# Side-chain changes in a minibinder against adenine phosphoribosyltransferase

The target is adenine phosphoribosyltransferase from Oceanococcus atlanticus, possibly a single domain of it, and the binder has 81 residues.

Target sequence: MGGFDPSGGAGILADARMLNALGGHACALVTLNTSQGRASWRSASAQPVALLREQWQGLADSLPIHAIKIGAVANAEQIAWLTELITDLKVPVVLDPVLTSSSGGHLSAAQDLMALLDHCTVITPNRAEAETLLGPTNPHDAPCAVLITGSDAAQQTGQTTALHQLYAQGQLSRWESPVLPGRYRGSGCMLASAIAGFLGCGLTLEDAVGHGLAAVQPMLQHAWRFEDGVHLPRAPQ

Starting design: MSENEVEIYPALQEKETPDGEIEEYLFMIFWFRGRFHHARADPNGRVHVEGLDLADEEERRLLERLKREAREFVREWRRRR

In silico complex, binder last:
């Protein structure tokens, strides 16, 4: 589940690209229909829950669903429906906590998103997102596992290696991955989707995170590169 | 890139044991002949390759090749650390 990015760089298209490269089969529900280019954003339109519910039913009636990745969600109504949906499911749920809101809705969407955490297998925030979602809460005390990703922080400080930290079951595990120059659209989307795909195959959370982090790297190394430094990831050809 | 070449992409995990020691696990994604494959090396260097059907002879040959590629990669990775 996630937003539609018409540039193909992020959202459900990035999710599908990552899963297809791994030999998976992506199904997608569009939560947000966005207007944006490769390097610019304009607007978004939320999809009604009635349509999402109908789409989900069609998929669930006809396909085995092995895992769920949740990206951008538009509003509290979508979050409430997703909470209802995932409460009774027995498949892995990965949340990439991308919050989108119109004015004035920020605090409500954040509070409603916290309700999802009780039902997630793992959330994959960067450092800034983790601060927004958890505030002063220790990640060890979060309602689910927390993978704090390090690529954005490493990029901002000019580091060539990102540090990622998984808080799960009272333990802290650390991963390192290379940081490539430039900005890569949808890298967080691809990571969360890869983790969901590996969890859906029955891997443990630690193994899914490790393989997910590794799987994103070839997508970045084979990216379609642009002079302005904003690149579009691609699978190896 | 040649169809017979293997690209390997690593992610290094560090875990602290209860007695304070650091264990390193190396996670690897292989790109070979249009497919991703995945493996993990434990702290002692033993390599585990997953997702192959060992009842299939071609998959068994692939397993052996990927294990060799992974062991070589792990050896080189550790020399550079």
């Amino acid at each position: 589940m996630g937003g539609f990015d018409p540039s193909g760089g992020a959202g459900i298209l990035a999710d599908a690209r990552m899963l297809n490269a791994l030999g998976g089969h992506a199904c997608a529900l569009v939560t947000l229909n966005t207007s944006q280019g490769r390097a610019s954003w304009r607007s978004a339109s939320a999809q009604p829950v009635a349509l999402l519910r109908e789409q989900w039913q069609g998929l669930a009636d006809s396909l085995p669903i092995h895992a769920i990745k949740i990206g951008a969600v538009a509003n509290a109504e979508q979050i409430a429906w997703l909470t209802e949906l995932i409460t009774d499911l027995k498949v892995p749920v990965v949340l990439d906590p991308v919050l989108t809101s119109s004015s004035g809705g920020h605090l409500s969407a954040a509070q409603d998103l916290m309700a999802l955490l009780d039902h997630c297998t793992v959330i994959t925030p960067n450092r800034a997102e983790a601060e927004t979602l958890l505030g002063p809460t220790n990640p060890h005390d979060a309602p689910c596992a927390v993978l704090i990703t390090g690529s954005d922080a490493a990029q901002q400080t000019g580091q060539t290696t990102a540090l990622h930290q998984l808080y799960a079951q009272g333990q802290l595990s650390r991963w390192e991955s290379p940081v490539l120059p430039g900005r890569y659209r949808g890298s967080g989307c691809m990571l969360a989707s890869a983790i969901a795909g590996f969890l859906g195959c029955g891997l443990t959370l630690e193994d899914a995170v490790g393989h997910g982090l590794a799987a994103v790297q070839p997508m970045l190394q084979h990216a379609w590169r642009f002079e302005d430094g904003v690149h579009l990831p691609r699978a190896p050809q | 890139m040649s169809e017979n070449e293997v690209e390997i992409y690593p992610a290094l995990q560090e875990k602290e044991t209860p007695d304070g020691e650091i264990e390193e696990y190396l996670f690897m994604i292989f790109w070979f002949r249009g497919r991703f494959h995945h493996a993990r090396a434990d702290p002692n260097g033993r390599v585990h390759v997953e997702g192959l059907d060992l009842a299939d002879e071609e998959e068994r040959r692939l397993l052996e090749r990927l294990k060799r590629e992974a062991r070589e990669f792990v050896r080189e990775w550790r020399r550079r650390r």

The starting design lays a β-sheet across target helices. Binder A11, F27, I29 and H38 cover the helix running through target G210, H211 and A214, while binder W31 and F36 reach target P236. The binder's first strand pairs with a target strand at R174 and E176, and binder K15 and R40 form salt bridges with target E206 and D207, respectively.

All structures and changes in binding described here come from prediction, not experiment. Each variant is compared with its parent, the best design up to that point, and every change is in the binder.

## P10->F + I29->M + F36->L

This variant ranks far worse than the starting design, which remains the parent. In the parent, binder I29 lies against target A214 and A215, F36 meets target A21, L22, P218 and P236, and P10 only grazes target A214. Two hydrophobic contacts are reshaped at once, but the variant has no reliable placement to show which change matters.

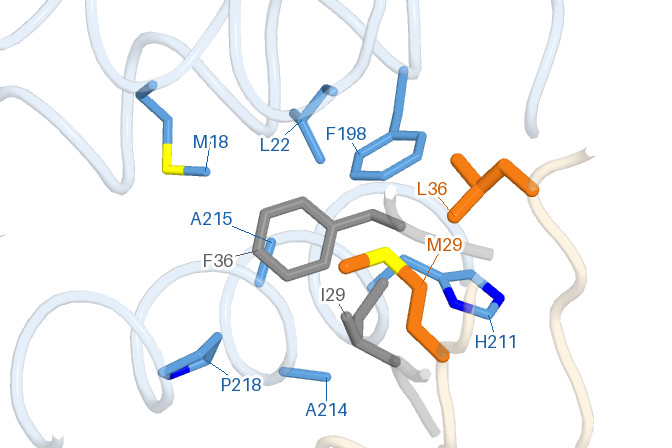
I29->M and F36->L near target L22, F198, A214 and A215, with old side chains gray, new ones orange and target residues blue. These views use one predicted model apiece and draw its polar contacts as dashes; only those that persist from model to model count as bonds in the text.

## Y9->N + L12->I + F27->H

Together these changes are predicted to strengthen binding, and the variant becomes the parent. Binder H27 keeps the phenylalanine's contacts with target D207, G210 and H211 and adds a hydrogen bond to H211. A polar ring plausibly suits this partly polar surface.

Binder N9 retains only target P218, giving up the tyrosine's contacts with Q217, Q221 and H222, and I12 loses the backbone bond to target E176. Elsewhere, binder Q13 gains hydrogen bonds to target S173 and E206. No single change can take the credit.

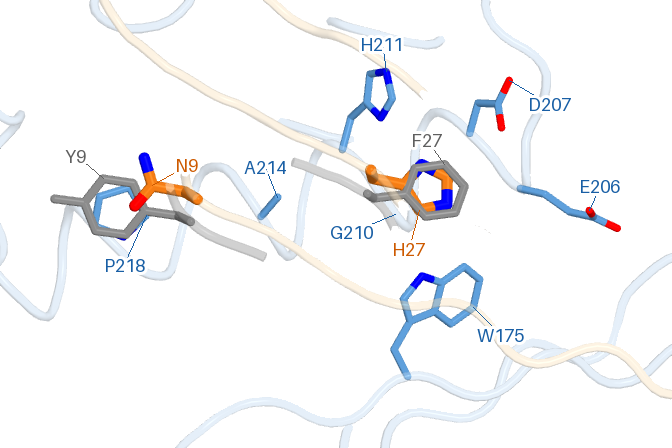
F27->H and Y9->N with target D207, G210, H211 and P218.

## N9->D + I12->V + F36->A

The variant ranks far worse and is set aside. In the parent, binder N9 touches target P218, I12 skims the target strand, and F36 rests on target L22 and F198. Alanine would leave that hydrophobic patch largely uncovered, and aspartate brings charge beside a proline. Both are plausible costs, though the model settles on no binding mode.

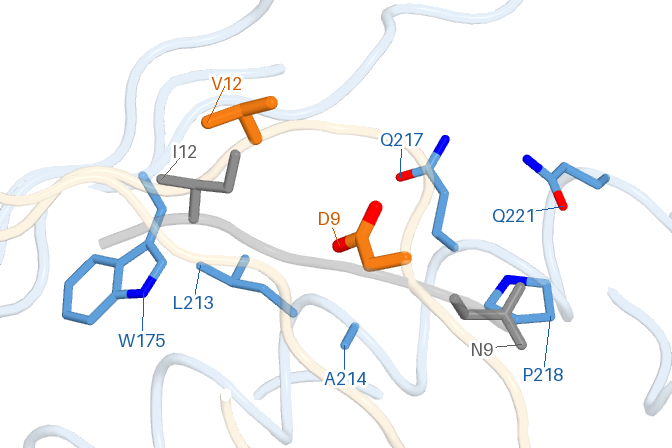
N9->D and I12->V near target W175, A214, P218 and Q221.

## E7->P + E14->N + K15->N

Binding is predicted to weaken sharply, so the parent stays. Proline cannot reproduce binder E7's hydrogen bond to target H222, and asparagine lacks the charge and reach with which binder K15 engages target E206 and Q171. Binder E14 bonds to target R174 through its backbone, which asparagine could in principle preserve. The variant's position on the target is unresolved.

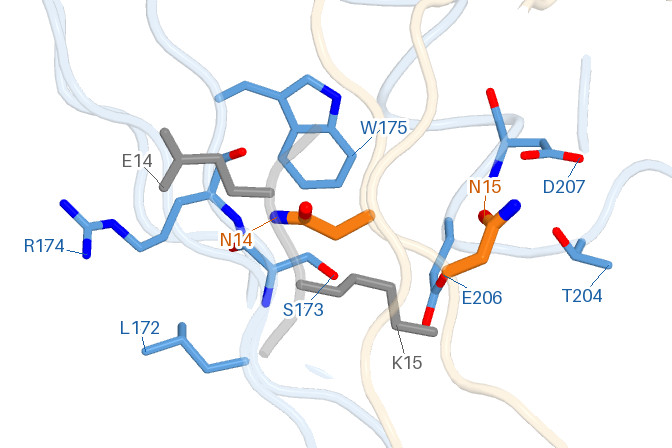
K15->N and E14->N, laid onto the parent's pose, near target S173, R174 and E206.

## I29->K + R40->E

This pair ranks far below the parent, which is retained. Binder I29 covers target H211, A214 and A215, where a lysine would probably be partly buried without a countercharge. Glutamate at binder position 40 would replace the salt bridge to target D207 with repulsion. These are inferences from the parent, since the variant does not dock convincingly.

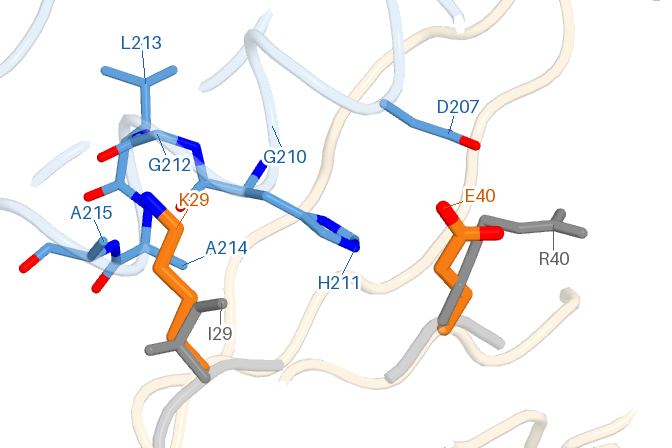
I29->K and R40->E, laid onto the parent's pose, near target D207, H211, A214 and A215.

## A11->L + H27->L + F36->T

A large loss of binding is predicted, and none of these changes is kept. Binder A11 sits against target A214, where leucine may be too bulky. L27 cannot make the histidine's hydrogen bond to target H211, and T36 offers less nonpolar surface to target L22 and F198. No dependable complex emerges to separate these effects.

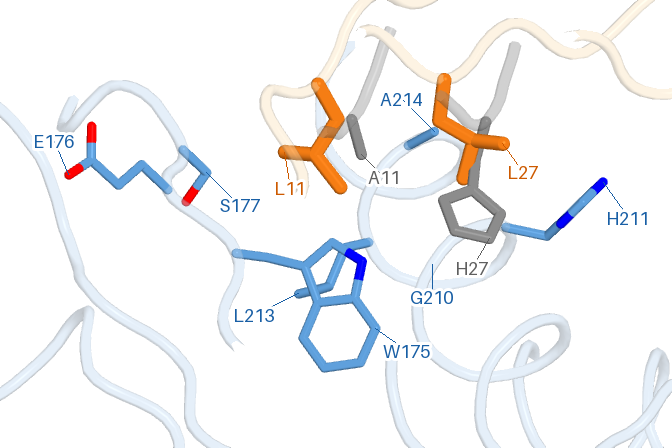
A11->L and H27->L near target W175, G210, H211 and A214.

## A11->T + I12->F + W31->M

The parent stands, as this variant ranks far worse and has no well-defined placement. Binder W31 contacts target A21, P218 and P236 and hydrogen-bonds to the A21 backbone, whereas methionine has neither the broad ring nor its NH donor. Threonine adds a branch facing target A214. Binder I12 has so little target contact that the effect of phenylalanine is hard to judge.

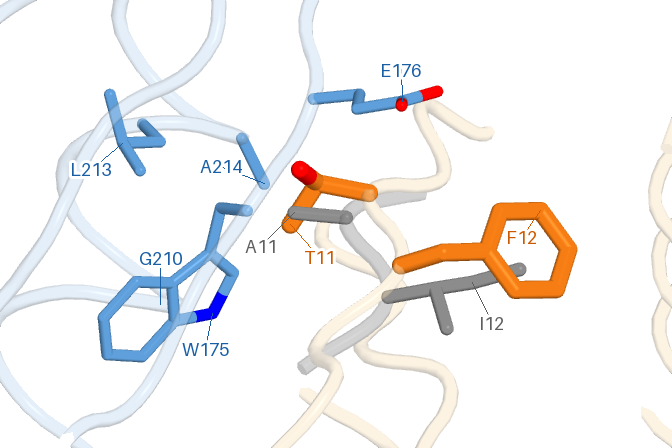
A11->T and I12->F near target W175, E176, L213 and A214.

## E7->T + F36->W

These changes are predicted to weaken binding greatly and are dropped. Threonine may be too short to reach target H222 as binder E7 does, while tryptophan may overfill the space beside target L22 and F198. The modelled arrangement is too uncertain to confirm either idea.

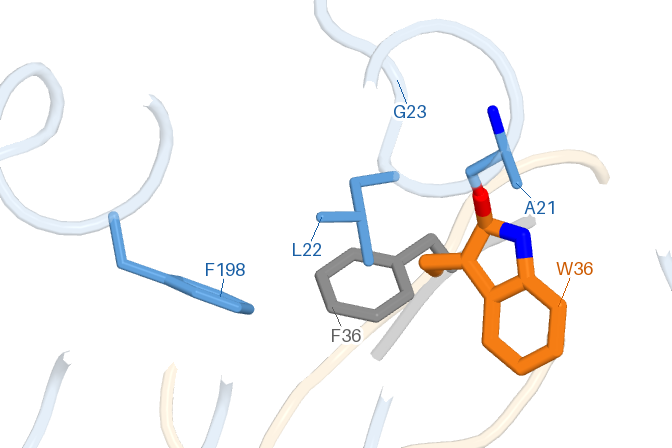
F36->W beside target A21, L22, G23 and F198.

## Q13->L + H27->T + F36->Y

The combination ranks far worse, leaving the parent in place. Leucine cannot form binder Q13's hydrogen bonds to target S173 and E206. Threonine removes the ring lying over target G210 and H211, and tyrosine brings a hydroxyl toward target L22 and F198. Any of these could explain why no stable placement is found.

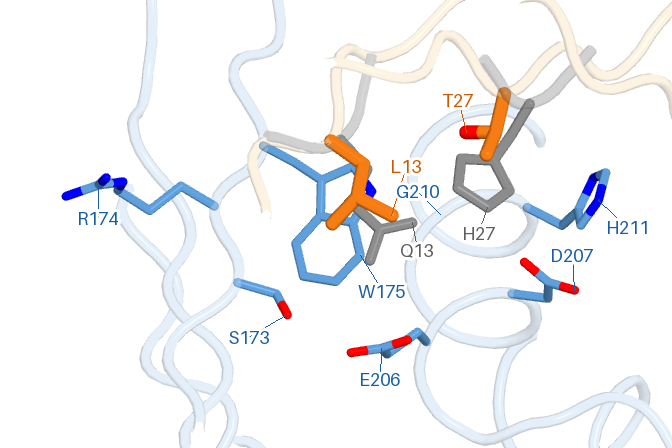
Q13->L and H27->T near target S173, W175, E206 and H211.

## H27->Y + F36->L + R40->L

Predicted binding is much weaker, and the parent is unchanged. L40 forfeits the salt bridge to target D207, and Y27 puts a longer ring over target G210 and H211. L36 keeps a hydrophobic side chain for target L22 and F198. With the variant's pose uncertain, the loss cannot be assigned to one change.

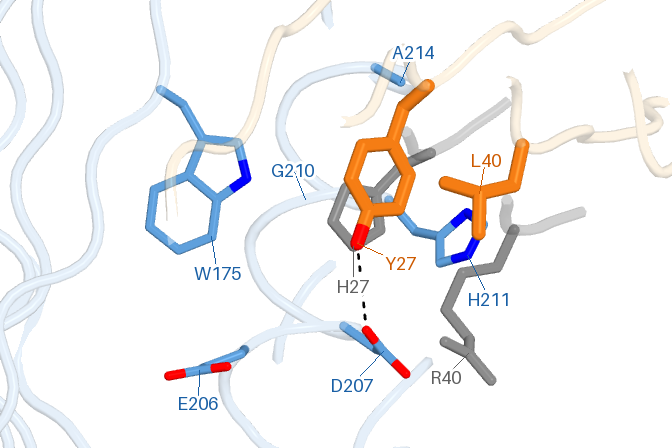
H27->Y and R40->L near target E206, D207, G210 and H211.

## P10->F + H38->R

This variant ranks better and takes over as parent. Binder R38 keeps the histidine's contacts with target F198, L203 and H211 but loses its hydrogen bond to H211. Arginine's long aliphatic stem may cover this patch while leaving its charge exposed. Binder F10, like the proline, only brushes target A214.

Binder H27 switches its hydrogen bond from target H211 to D207, and N9 gains one to target Q221, while W31 loses its bond to target A21. These mixed shifts do not clearly explain the gain. P10->F also appeared in the first variant, so it is not harmful in every context.

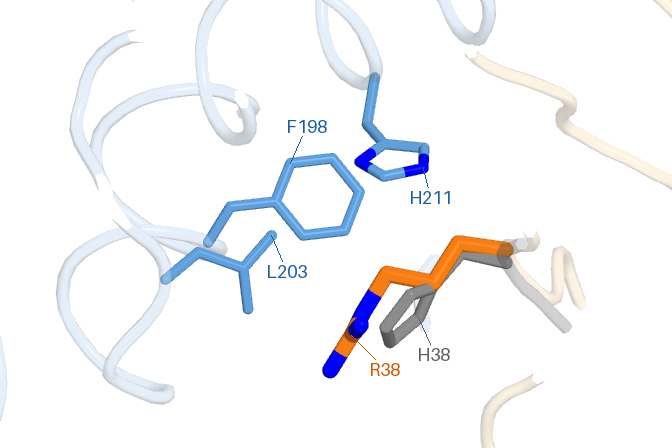
H38->R against target F198, L203 and H211.

## S2->R + F36->L + W77->Y

Stronger binding is predicted, and all three changes are carried forward. In this parent, binder F36 spreads across target M18, A21, L22, P218, M219 and P236, with a backbone bond to A21. L36 instead contacts target L22 and F198. Binder W31 regains target P218 and its hydrogen bond to A21, perhaps because leucine leaves it room, while N9 loses its bond to target Q221.

Binder R2 makes no lasting target contact, and Y77 just grazes target E176. F36->L is not isolated here, but its presence suggests that the two earlier losses involving it reflect their other changes or their different parents.

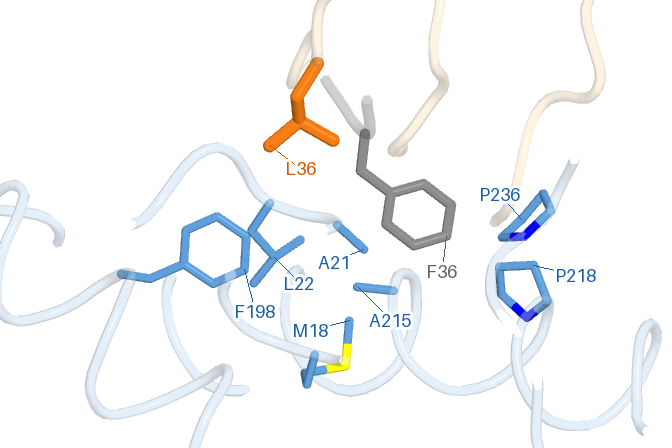
F36->L among target M18, A21, L22, F198 and P218.

## N9->L + A11->L + W31->V

This set ranks far worse than the parent and is discarded. Valine cannot supply binder W31's hydrogen bond to target A21 and is unlikely to span A21 and P218. L11 again risks crowding target A214, and L9 makes the contact with target P218 nonpolar. The prediction offers no trustworthy pose in which to check this.

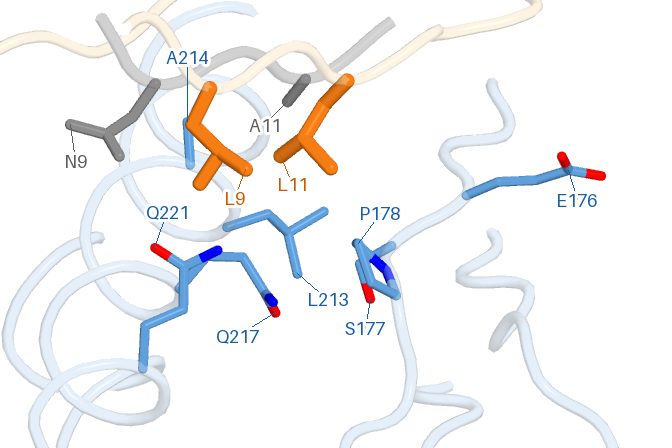
A11->L and N9->L near target L213, A214, Q217 and Q221.

## A11->G + I29->V + L36->I

Although each change is small, binding is predicted to weaken steeply, so the parent is kept. G11 and V29 each remove a methyl group from the surface covering target A214, and glycine also tends to destabilize strands. I36 moves the branch point facing target L22 and F198. The variant lacks a defined binding mode, which may mean that this region needs a close fit.

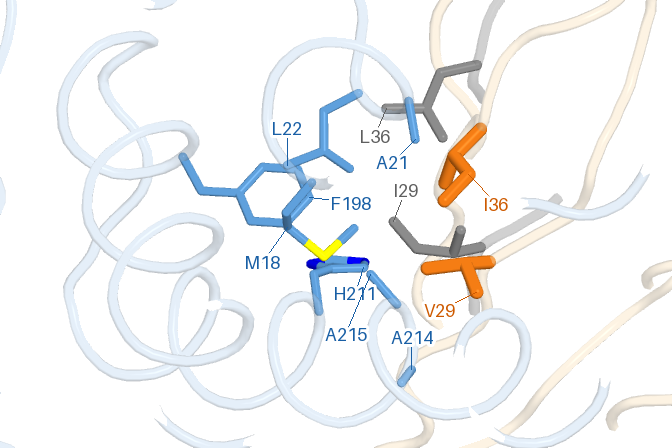
I29->V and L36->I near target L22, F198, A214 and A215.

## K15->R + I29->R + R40->L

The variant falls far below the parent in rank and is not pursued. R15 keeps the charge that pairs with target E206. R29, however, brings a large charged group to target A214 and A215, and L40 removes the salt bridge to target D207. The latter two seem the likelier costs, though the variant cannot be placed reliably.

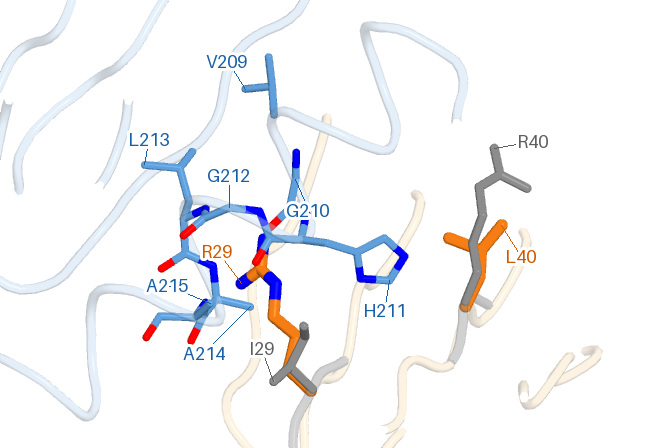
I29->R and R40->L, laid onto the parent's pose, near target G210, H211, A214 and A215.

## E21->R + E24->L + V49->A

These changes are predicted to strengthen binding and are kept. None of the three binder positions holds a consistent target contact before or after, and the only addition is a hydrogen bond from binder K15 to target Q171. An effect on the binder's fold or overall charge is possible, but the contacts do not account for the result.

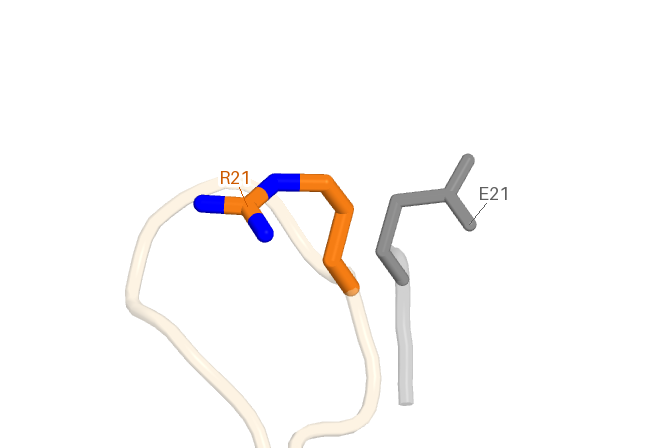
E21->R, with no target residue close enough to be drawn.

## The resulting design

The last variant is the best overall. It ranks far better than the starting design, and its interface is predicted with confidence. It carries S2->R + Y9->N + P10->F + L12->I + E21->R + E24->L + F27->H + F36->L + H38->R + V49->A + W77->Y.

Final sequence: MRENEVEINFAIQEKETPDGRIELYLHMIFWFRGRLHRARADPNGRVHAEGLDLADEEERRLLERLKREAREFVREYRRRR

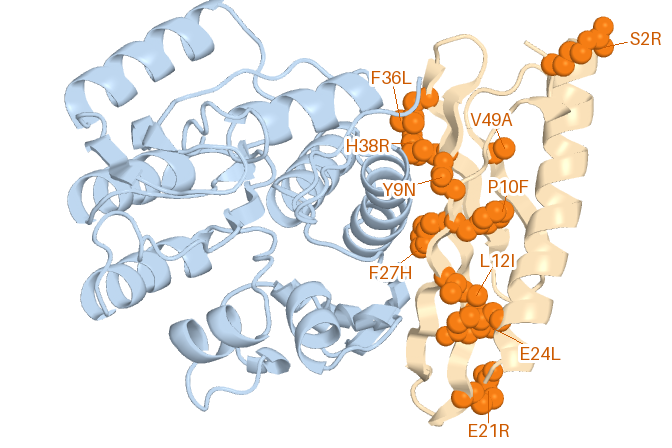
The whole final complex, with the target pale blue, the binder pale orange and side chains that differ from the start as orange spheres.

## What the predictions favor against this target

Because changes always came in groups, these preferences are inferences. The predictions favor a closely fitted hydrophobic center, with binder A11 and I29 over target A214, W31 against target A21, P218 and P236, and L36 on target L22 and F198. Every variant altering binder position 11, 29 or 31 ranks far worse. Position 36 accepts leucine or phenylalanine, while alanine, threonine, isoleucine, tyrosine and tryptophan appear only in much poorer variants.

Around this center, the predictions favor polar partners. Binder H27 covers target G210 and H211 and bonds to D207, R38 lies along target F198, L203 and H211, and K15 and R40 pair with target E206 and D207, respectively. Binder Q13 bonds to target S173 and E206, E7 reaches target H222, and the backbone of E14 pairs with target R174.

The changes to avoid are those that bring charge, extra bulk or gaps to the surface over target A214, remove the indole of binder W31, or take away the positive charges facing target E206 and D207.